# An antibody Fv against a TfoX N-terminal domain

The starting design is an antibody Fv that sits across two loops and the neighbouring strands of its target, a bacterial TfoX N-terminal domain-containing protein.

Target: MKTPASSNRPRPDPEFPAWVCEQLAELPALKSRPMFGAHGLYSGETFFGIVWQGTLYFRTSPATVADYDAADAGWFQPNPQQALKTYREVPTKVLDHRATLVAWARRALVS

Starting design: VH: EVQLQQSGAELVKPGASVKLSCTASGFSIYSYGMHWVKQRPEQGLEWIGRIDLKDRDIKYDPKFQGKATITADTSSNSAYLQLSSLTSEDTAVYYCSREQPVIGLDYWGQGTLVTVSA VL: DIQMTQSPSSLSASLGGKVTITCKASQDIYEFLAWYQHKPGKGPRLLIHYADFLQPGIPSRFSGSGSGRDYSFSISNLEPEDIATYYCLQILDSWTFGGGTKLEIK

Predicted starting complex, target first:
Amino acid sequence: MKTPASSNRPRPDPEFPAWVCEQLAELPALKSRPMFGAHGLYSGETFFGIVWQGTLYFRTSPATVADYDAADAGWFQPNPQQALKTYREVPTKVLDHRATLVAWARRALVS
Amino acid sequence: EVQLQQSGAELVKPGASVKLSCTASGFSIYSYGMHWVKQRPEQGLEWIGRIDLKDRDIKYDPKFQGKATITADTSSNSAYLQLSSLTSEDTAVYYCSREQPVIGLDYWGQGTLVTVSA
Amino acid sequence: DIQMTQSPSSLSASLGGKVTITCKASQDIYEFLAWYQHKPGKGPRLLIHYADFLQPGIPSRFSGSGSGRDYSFSISNLEPEDIATYYCLQILDSWTFGGGTKLEIK
């Protein structure tokens, strides 16, 4: 089983949503639900992220967006006509550190 | 040019089954979720379900569990809706549509009328 | 299941006027909502997605807004071609249409 344990390792497409859920398992009532060809991430009833084609995006707020800007994070753009600028790509260095990833996810939950 | 061509109208008896087809051109059904939507006479639109071959995801509205079966075939570039144990409540126009992520159902077929009559 | 309550079920308005249609979701749907126009004998036509983004080729007199559970759709400067039934659709989970609004113009 391949995991994104380093920035250069390919992420397994069919298993990446499950891997993300494993990293975030300490969040209360974490679940992944299918949505429009992606996976939506929830803690309880709070939707906070999207897993799309092997990439993780978190919902941002004015309180969090500056950290994504500093990392030059991309936007969720599933089509050429529109980027959903509220949803930003989780930087690889955040994804590679479970504790940091959980901290960023908790900030997305309070957005 | 994206097009969804649906099979012709069906007149069927109660208790029978019917299988409707929706053939895509201008894109591969492997790459897009394909949906089915029902509209009874003088009624609103009801979502039946979807199939996404790339993600191996098939989902139905609970009202259609056991009634509808959605399949797809990449070799014919077609999606299918099978309706079983037909009753008068199944008399409706059935639409297929293509999912575009975030956008919704961006291209639609012309609809197939199914009439269930004794 | 996410329920969508669309209001009103029908309405009648004058040419050149403005109408507003609402959809209320049973839970937050995070702007994953589209608006459709449906005329008899044709497939539905996508007008607006992600609550307020107008599809290419759709006139700017159509607009959408909203967040959370509460969404609105408006048509200004009503024209005869706007006679149709309009639907919202939530696409967050298990996709649900609103009940529809029949628009008549006098």

H: and L: mark the binder's heavy and light chains, each numbered sequentially rather than by an antibody scheme. Residues without a prefix belong to the target.

CDR-H3 meets the loops, with H:Glu99, H:Pro101 and H:Val102 gathered around Phe36. On the strands, L:Tyr30, L:Phe32 and L:Leu92 cover Phe47, while L:Glu31 and L:Asp93 form salt bridges with Arg59 and Arg33. L:His49 and L:Phe53 flank Gln82.

All structures and effects here come from comparing computed models, with nothing measured. Each mutant is built on the template, the best design so far, and replaces it only if predicted to bind better.

## The Phe47 patch, CDR-H3 and the rim

Is it correct to say that the L:Y30R, L:L92Y mutant outperforms the template? No, it is predicted to bind far worse, and no reliable pose emerges. Both original residues lie against Phe47, and L:Tyr30 also hydrogen-bonds to its backbone and rests on Arg59. Arginine might be repelled by Arg59, or tyrosine might crowd the patch.

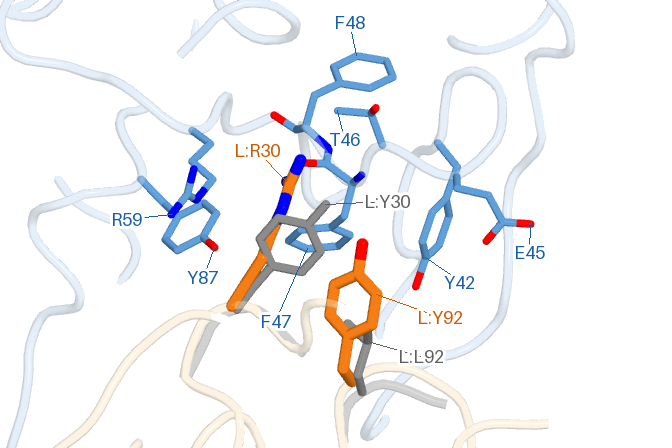
L:Y30R and L:L92Y laid onto the template's pose near Phe47 and Arg59, with old side chains gray, new ones orange and target residues blue. Each close-up shows one of several predicted models, with close polar atoms joined by dashes; the text follows the consensus of the predictions, so the two can differ.

Is the H:D55S, L:L92R mutant a stronger or a weaker binder? Much weaker in the prediction, with no dependable placement. H:Asp55 in CDR-H2 only grazes Gly37 and Ala38, whereas L:Leu92 in CDR-L3 gives Phe47 a hydrophobic partner. A charge beside that ring is a plausible cause, though the substitutions are not separated.

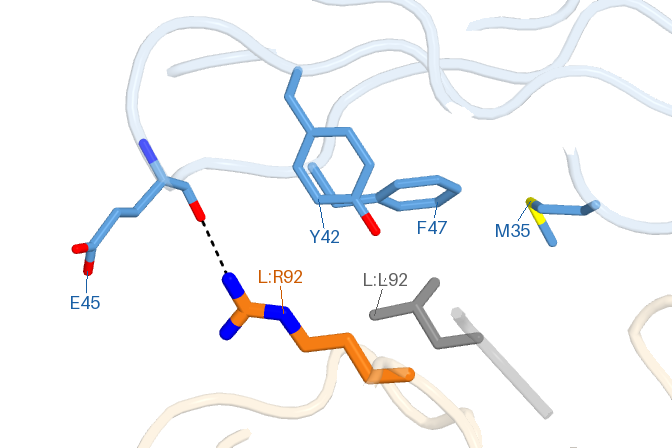
L:L92R with Met35, Tyr42, Glu45 and Phe47.

Do L:Y30K and L:H49D compromise recognition of the target? Yes, severely: the model no longer settles on a pose. Lysine removes the CDR-L1 ring that meets Phe47 and Arg59, and aspartate replaces a framework histidine that hydrogen-bonds to Gln82. Either change could be responsible.

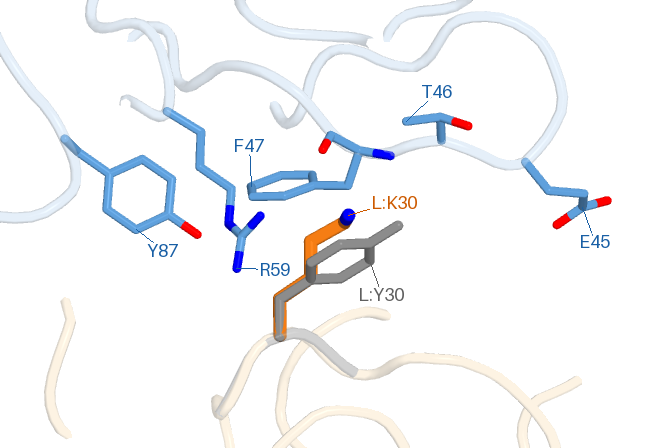
L:Y30K laid onto the template's pose near Phe47, Arg59 and Tyr87.

Do H:E99S and H:V102M improve binding? No, predicted binding drops steeply and the pose becomes uncertain. H:Glu99 touches Phe36 and hydrogen-bonds to the Gly37 backbone, while H:Val102 nestles among Phe36, Phe76, Pro78 and Leu84. The longer methionine may fit that cluster poorly, but serine's share is unknown.

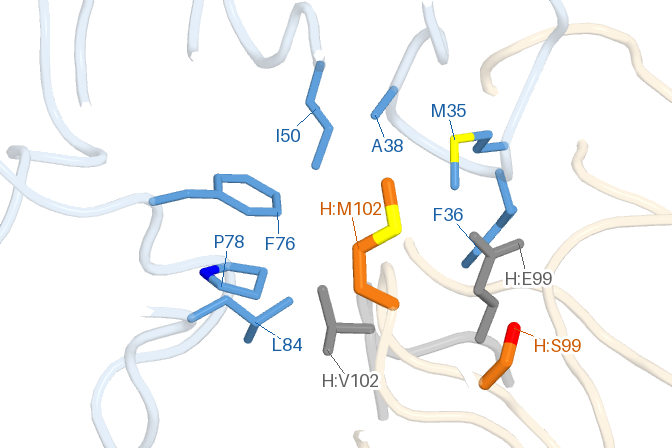
H:V102M and H:E99S with Met35, Phe36, Phe76, Pro78 and Leu84.

Are H:P101A and H:V102I worth making? Not for binding, where little change is expected. Alanine merely skims Phe36, Trp52 and Pro78, which proline presses against. Isoleucine keeps Phe76 and Pro78 but trades Phe36 and Leu84 for Met35. As the pose shifts, H:Asp52 reaches Phe36 and L:Phe32 leaves Met35 and Phe36, so gains and losses may cancel.

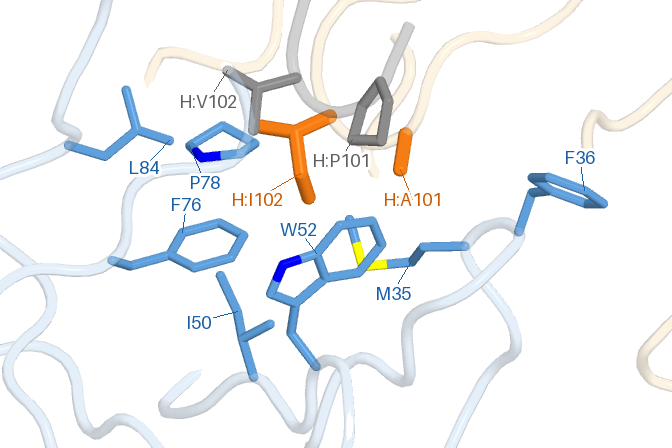
H:V102I and H:P101A with Met35, Phe36, Trp52, Phe76 and Pro78.

Does the L:Y30L, L:D93N mutant outperform the template? No, it is predicted to fall far short, without a trustworthy pose. Leucine cannot make tyrosine's side-chain hydrogen bond to Phe47, and neutral asparagine cannot form a salt bridge with Arg33. Losing both polar anchors probably costs too much.

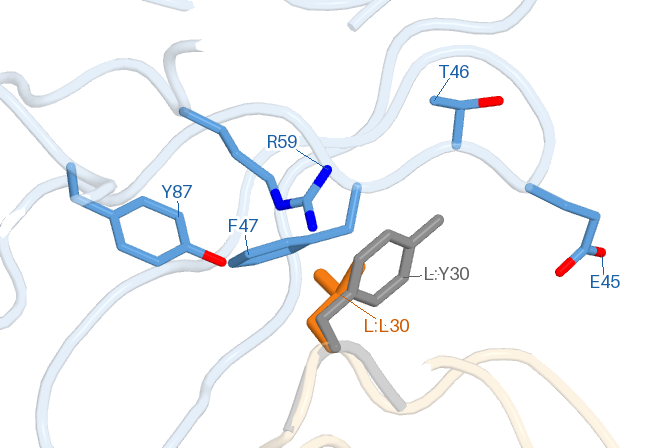
L:Y30L laid onto the template's pose near Phe47 and Arg59.

Is L:P56T stronger or weaker than the template? Neither; predicted binding is equivalent. This CDR-L2 proline just brushes Gln81, and threonine makes no lasting contact. The bridge from L:Glu31 to Arg59 also disappears, suggesting that it contributes little. The starting design remains the template.

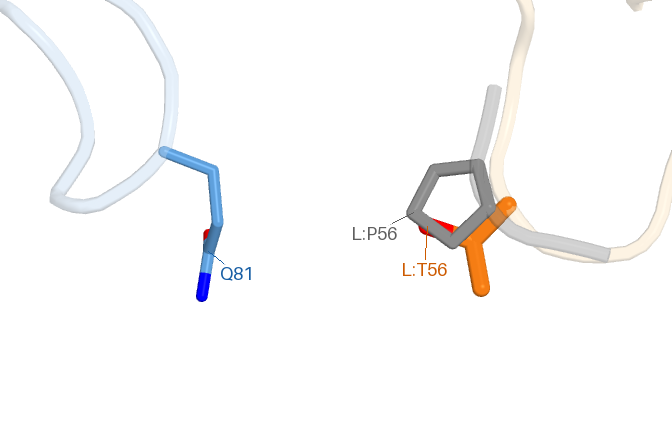
L:P56T beside Gln81.

## Around the Phe36 loop

Do H:Q100G and L:W95F compromise recognition? No, predicted recognition improves, and this mutant becomes the template. Neither position gains a firm contact: glycine grazes Phe36 where glutamine grazed Asn79, and phenylalanine loses tryptophan's faint touch on Phe36.

The smaller residues may instead let their neighbours resettle. H:Tyr32 and H:Asp52 now meet Phe36, and L:Leu92 makes a backbone hydrogen bond to Tyr42. Meanwhile H:Val102 leaves Phe36 and Leu84, and L:Tyr30 loses its hydrogen bond to Phe47.

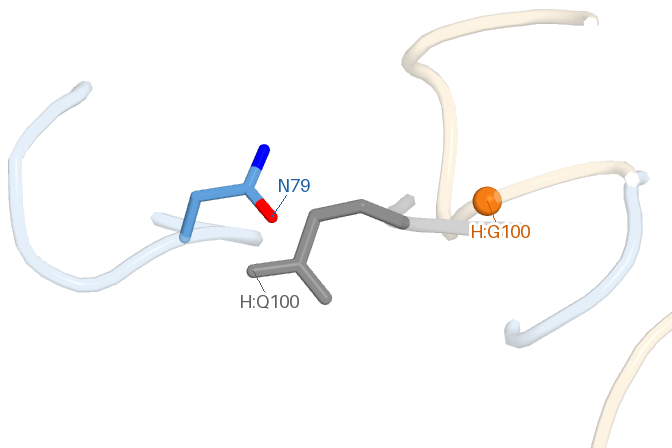
H:Q100G beside Asn79.

Do H:E99S and H:P101I make the Fv bind better? Yes, predicted binding rises, and both are carried forward. Serine keeps glutamate's contact with Phe36. In this template proline leans only on Trp52, whereas isoleucine also reaches Ala38, Phe76 and Pro78, a surface suited to a branched hydrophobic side chain.

H:Arg50 and L:Phe95 close in on Phe36 as H:Tyr32 withdraws, H:Val102 swaps Phe76 for Leu84, and the bond to Tyr42 goes. Neither substitution can take sole credit, but serine, part of an earlier steep loss, is evidently acceptable in this setting.

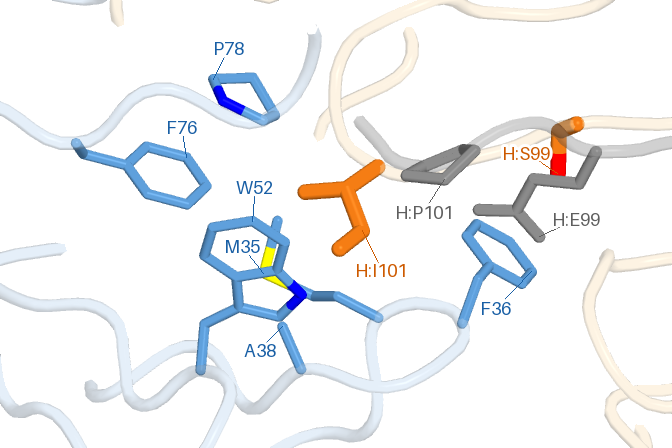
H:P101I and H:E99S with Phe36, Ala38, Trp52, Phe76 and Pro78.

Are H:S99A and L:D93T worth adopting? Probably not, as binding is predicted to fall. Alanine scarcely reaches Phe36, and threonine gives up aspartate's salt bridge and close contact with Arg33. H:Arg50 and L:Phe95 also leave Phe36. New contacts from H:Val102 to Phe76 and L:Phe32 to Tyr87 apparently do not compensate.

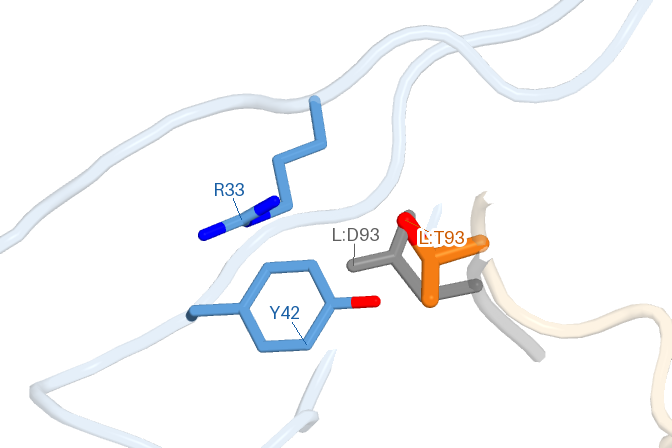
L:D93T with Arg33 and Tyr42.

Is it correct that H:G100Q outperforms the template? Yes, the prediction favors it, and the restored glutamine is kept. Contacts do not explain this: glutamine has no stable target partner where glycine brushed Phe36, and H:Ile101 loses Trp52. Replacing flexible glycine may steady CDR-H3.

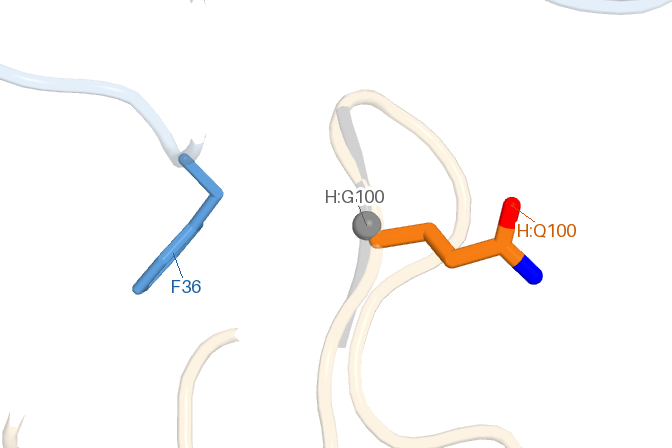
H:G100Q beside Phe36.

## The flanks of the Phe36 loop

Is the H:I103Y, L:L92F mutant stronger or weaker? Far weaker, according to the model. Tyrosine rests on Asn79, which isoleucine hardly reaches, and phenylalanine adds Tyr42 to leucine's Phe47 contact. The L:Glu31 bridge to Arg59 forms too, but H:Asp57 leaves Pro34 and L:Asp93 sits less closely against Arg33. The larger rings may disturb the fit, although the contacts hardly explain so large a loss.

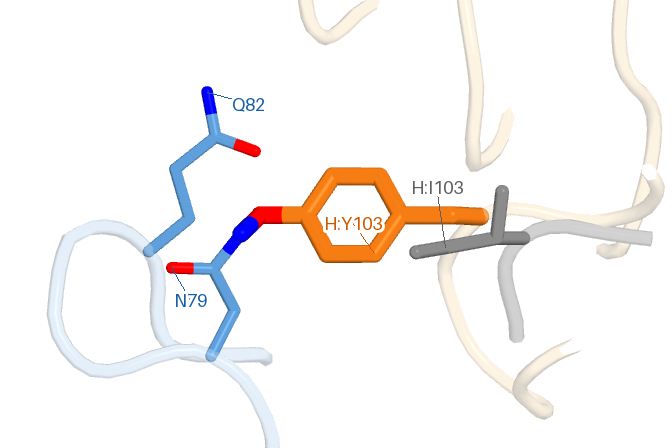
H:I103Y with Asn79 and Gln82.

Does L:F53L compromise recognition? Yes, predicted binding weakens. The CDR-L2 phenylalanine lies against Gln82, while leucine only grazes Gln82 and Leu84, so a broad, flat ring seems the better partner. H:Asp52 also loses its hydrogen bond to the Phe36 backbone and L:Asp93 loosens against Arg33, even as L:Glu31 pairs with Arg59.

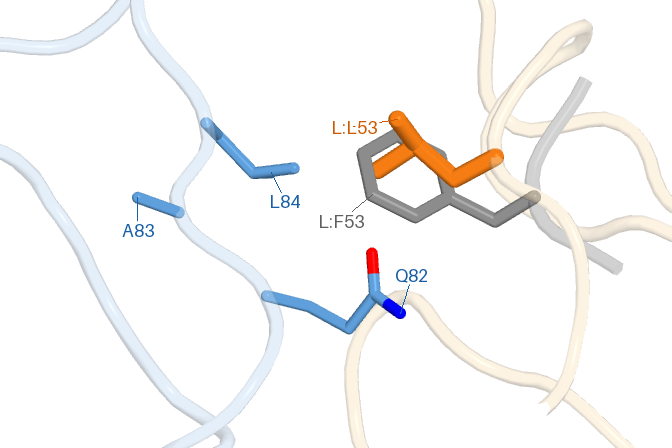
L:F53L with Gln82, Ala83 and Leu84.

Do H:S99T and H:I103T improve binding? No, it is predicted to stay about the same, so the template stands. Threonine at H:99 preserves serine's small hydroxyl-bearing character and its Phe36 contact. At H:103, only a glancing touch on Asn79 is lost. L:Asp93 again loosens against Arg33, here without evident cost.

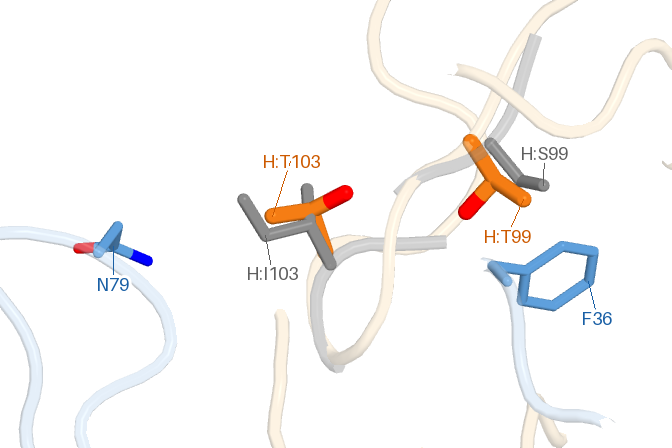
H:S99T and H:I103T with Phe36 and Asn79.

Are H:D52E and L:Y30H worth taking? Probably not; weaker binding is expected. Glutamate retains aspartate's contact and hydrogen bond with Phe36, but nearby H:Asp55 loses its bond to the Gly37 backbone. Histidine still meets Phe47 and Arg59, yet lacks the hydrogen bond that tyrosine makes to Phe47 in this template. Either missing bond could account for the decline.

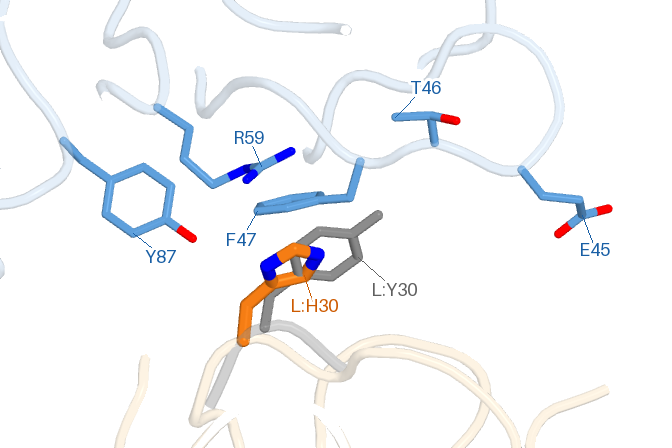
L:Y30H with Phe47, Arg59 and Tyr87.

Does the H:S99K, L:H49Q mutant outperform the template? No, its predicted binding is far poorer. Glutamine keeps histidine's hydrogen bond to Gln82 but not its snug fit. Lysine makes only slight contact with Phe36, H:His35 and H:Arg50 fall away from that ring, and H:Asp52 loses its bond to the backbone there. A long, charged side chain may disrupt this pocket, and regaining the L:Glu31 bridge to Arg59 does not rescue it.

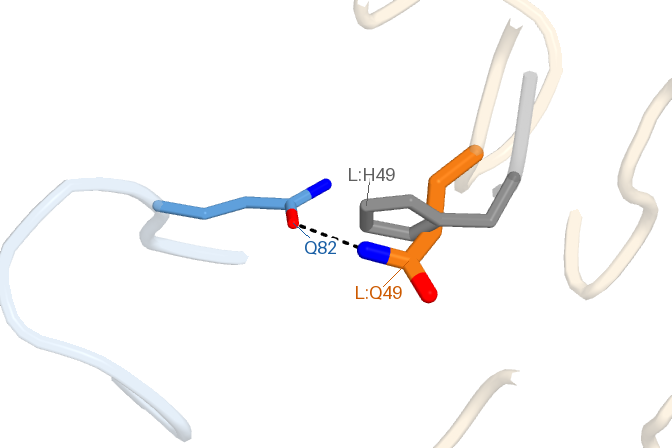
L:H49Q beside Gln82.

## The resulting interface

The best design carries H:E99S, H:P101I and L:W95F, with H:Gln100 restored. It is predicted to bind far better than the starting Fv, and its interface is modelled with confidence.

Final design: VH: EVQLQQSGAELVKPGASVKLSCTASGFSIYSYGMHWVKQRPEQGLEWIGRIDLKDRDIKYDPKFQGKATITADTSSNSAYLQLSSLTSEDTAVYYCSRSQIVIGLDYWGQGTLVTVSA VL: DIQMTQSPSSLSASLGGKVTITCKASQDIYEFLAWYQHKPGKGPRLLIHYADFLQPGIPSRFSGSGSGRDYSFSISNLEPEDIATYYCLQILDSFTFGGGTKLEIK

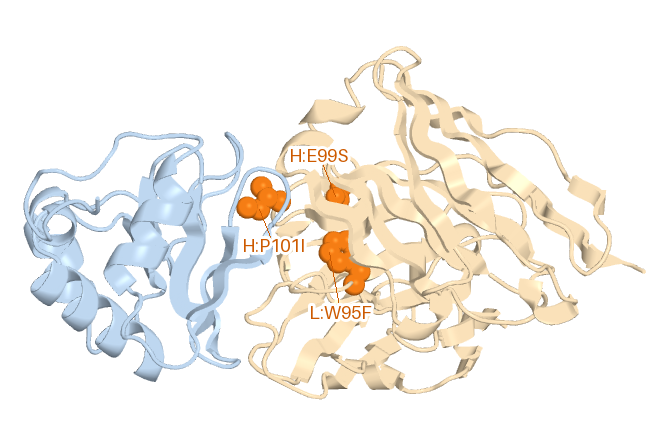
The whole final complex, with the target pale blue, the binder pale orange and side chains that differ from the start as orange spheres.

## What this target wants

The predictions favor enclosing Phe36, here with H:His35, H:Arg50, H:Asp52, H:Ser99 and L:Phe95. A small hydroxyl-bearing residue suits H:99, and the aspartates at H:52 and H:55 hydrogen-bond to the loop's backbone. Branched hydrophobic residues at H:101 and H:102 cover Met35, Phe76, Pro78 and Leu84. At H:100, glutamine is preferred to glycine despite lacking a target contact.

On the light chain, the models favor tyrosine at L:30, phenylalanine at L:32 and leucine at L:92 around Phe47, with aspartate at L:93 facing Arg33. Gln82 is best served by histidine at L:49 and an aromatic ring at L:53.

They argue against shrinking L:Phe53 and, less directly because these substitutions come in pairs, against replacing L:Tyr30, putting bulk or charge at L:92, neutralizing L:Asp93, or placing lysine at H:99. Extra contacts alone are a poor guide: the L:Glu31 bridge to Arg59 appears in several mutants predicted to be weaker and is absent from the best design.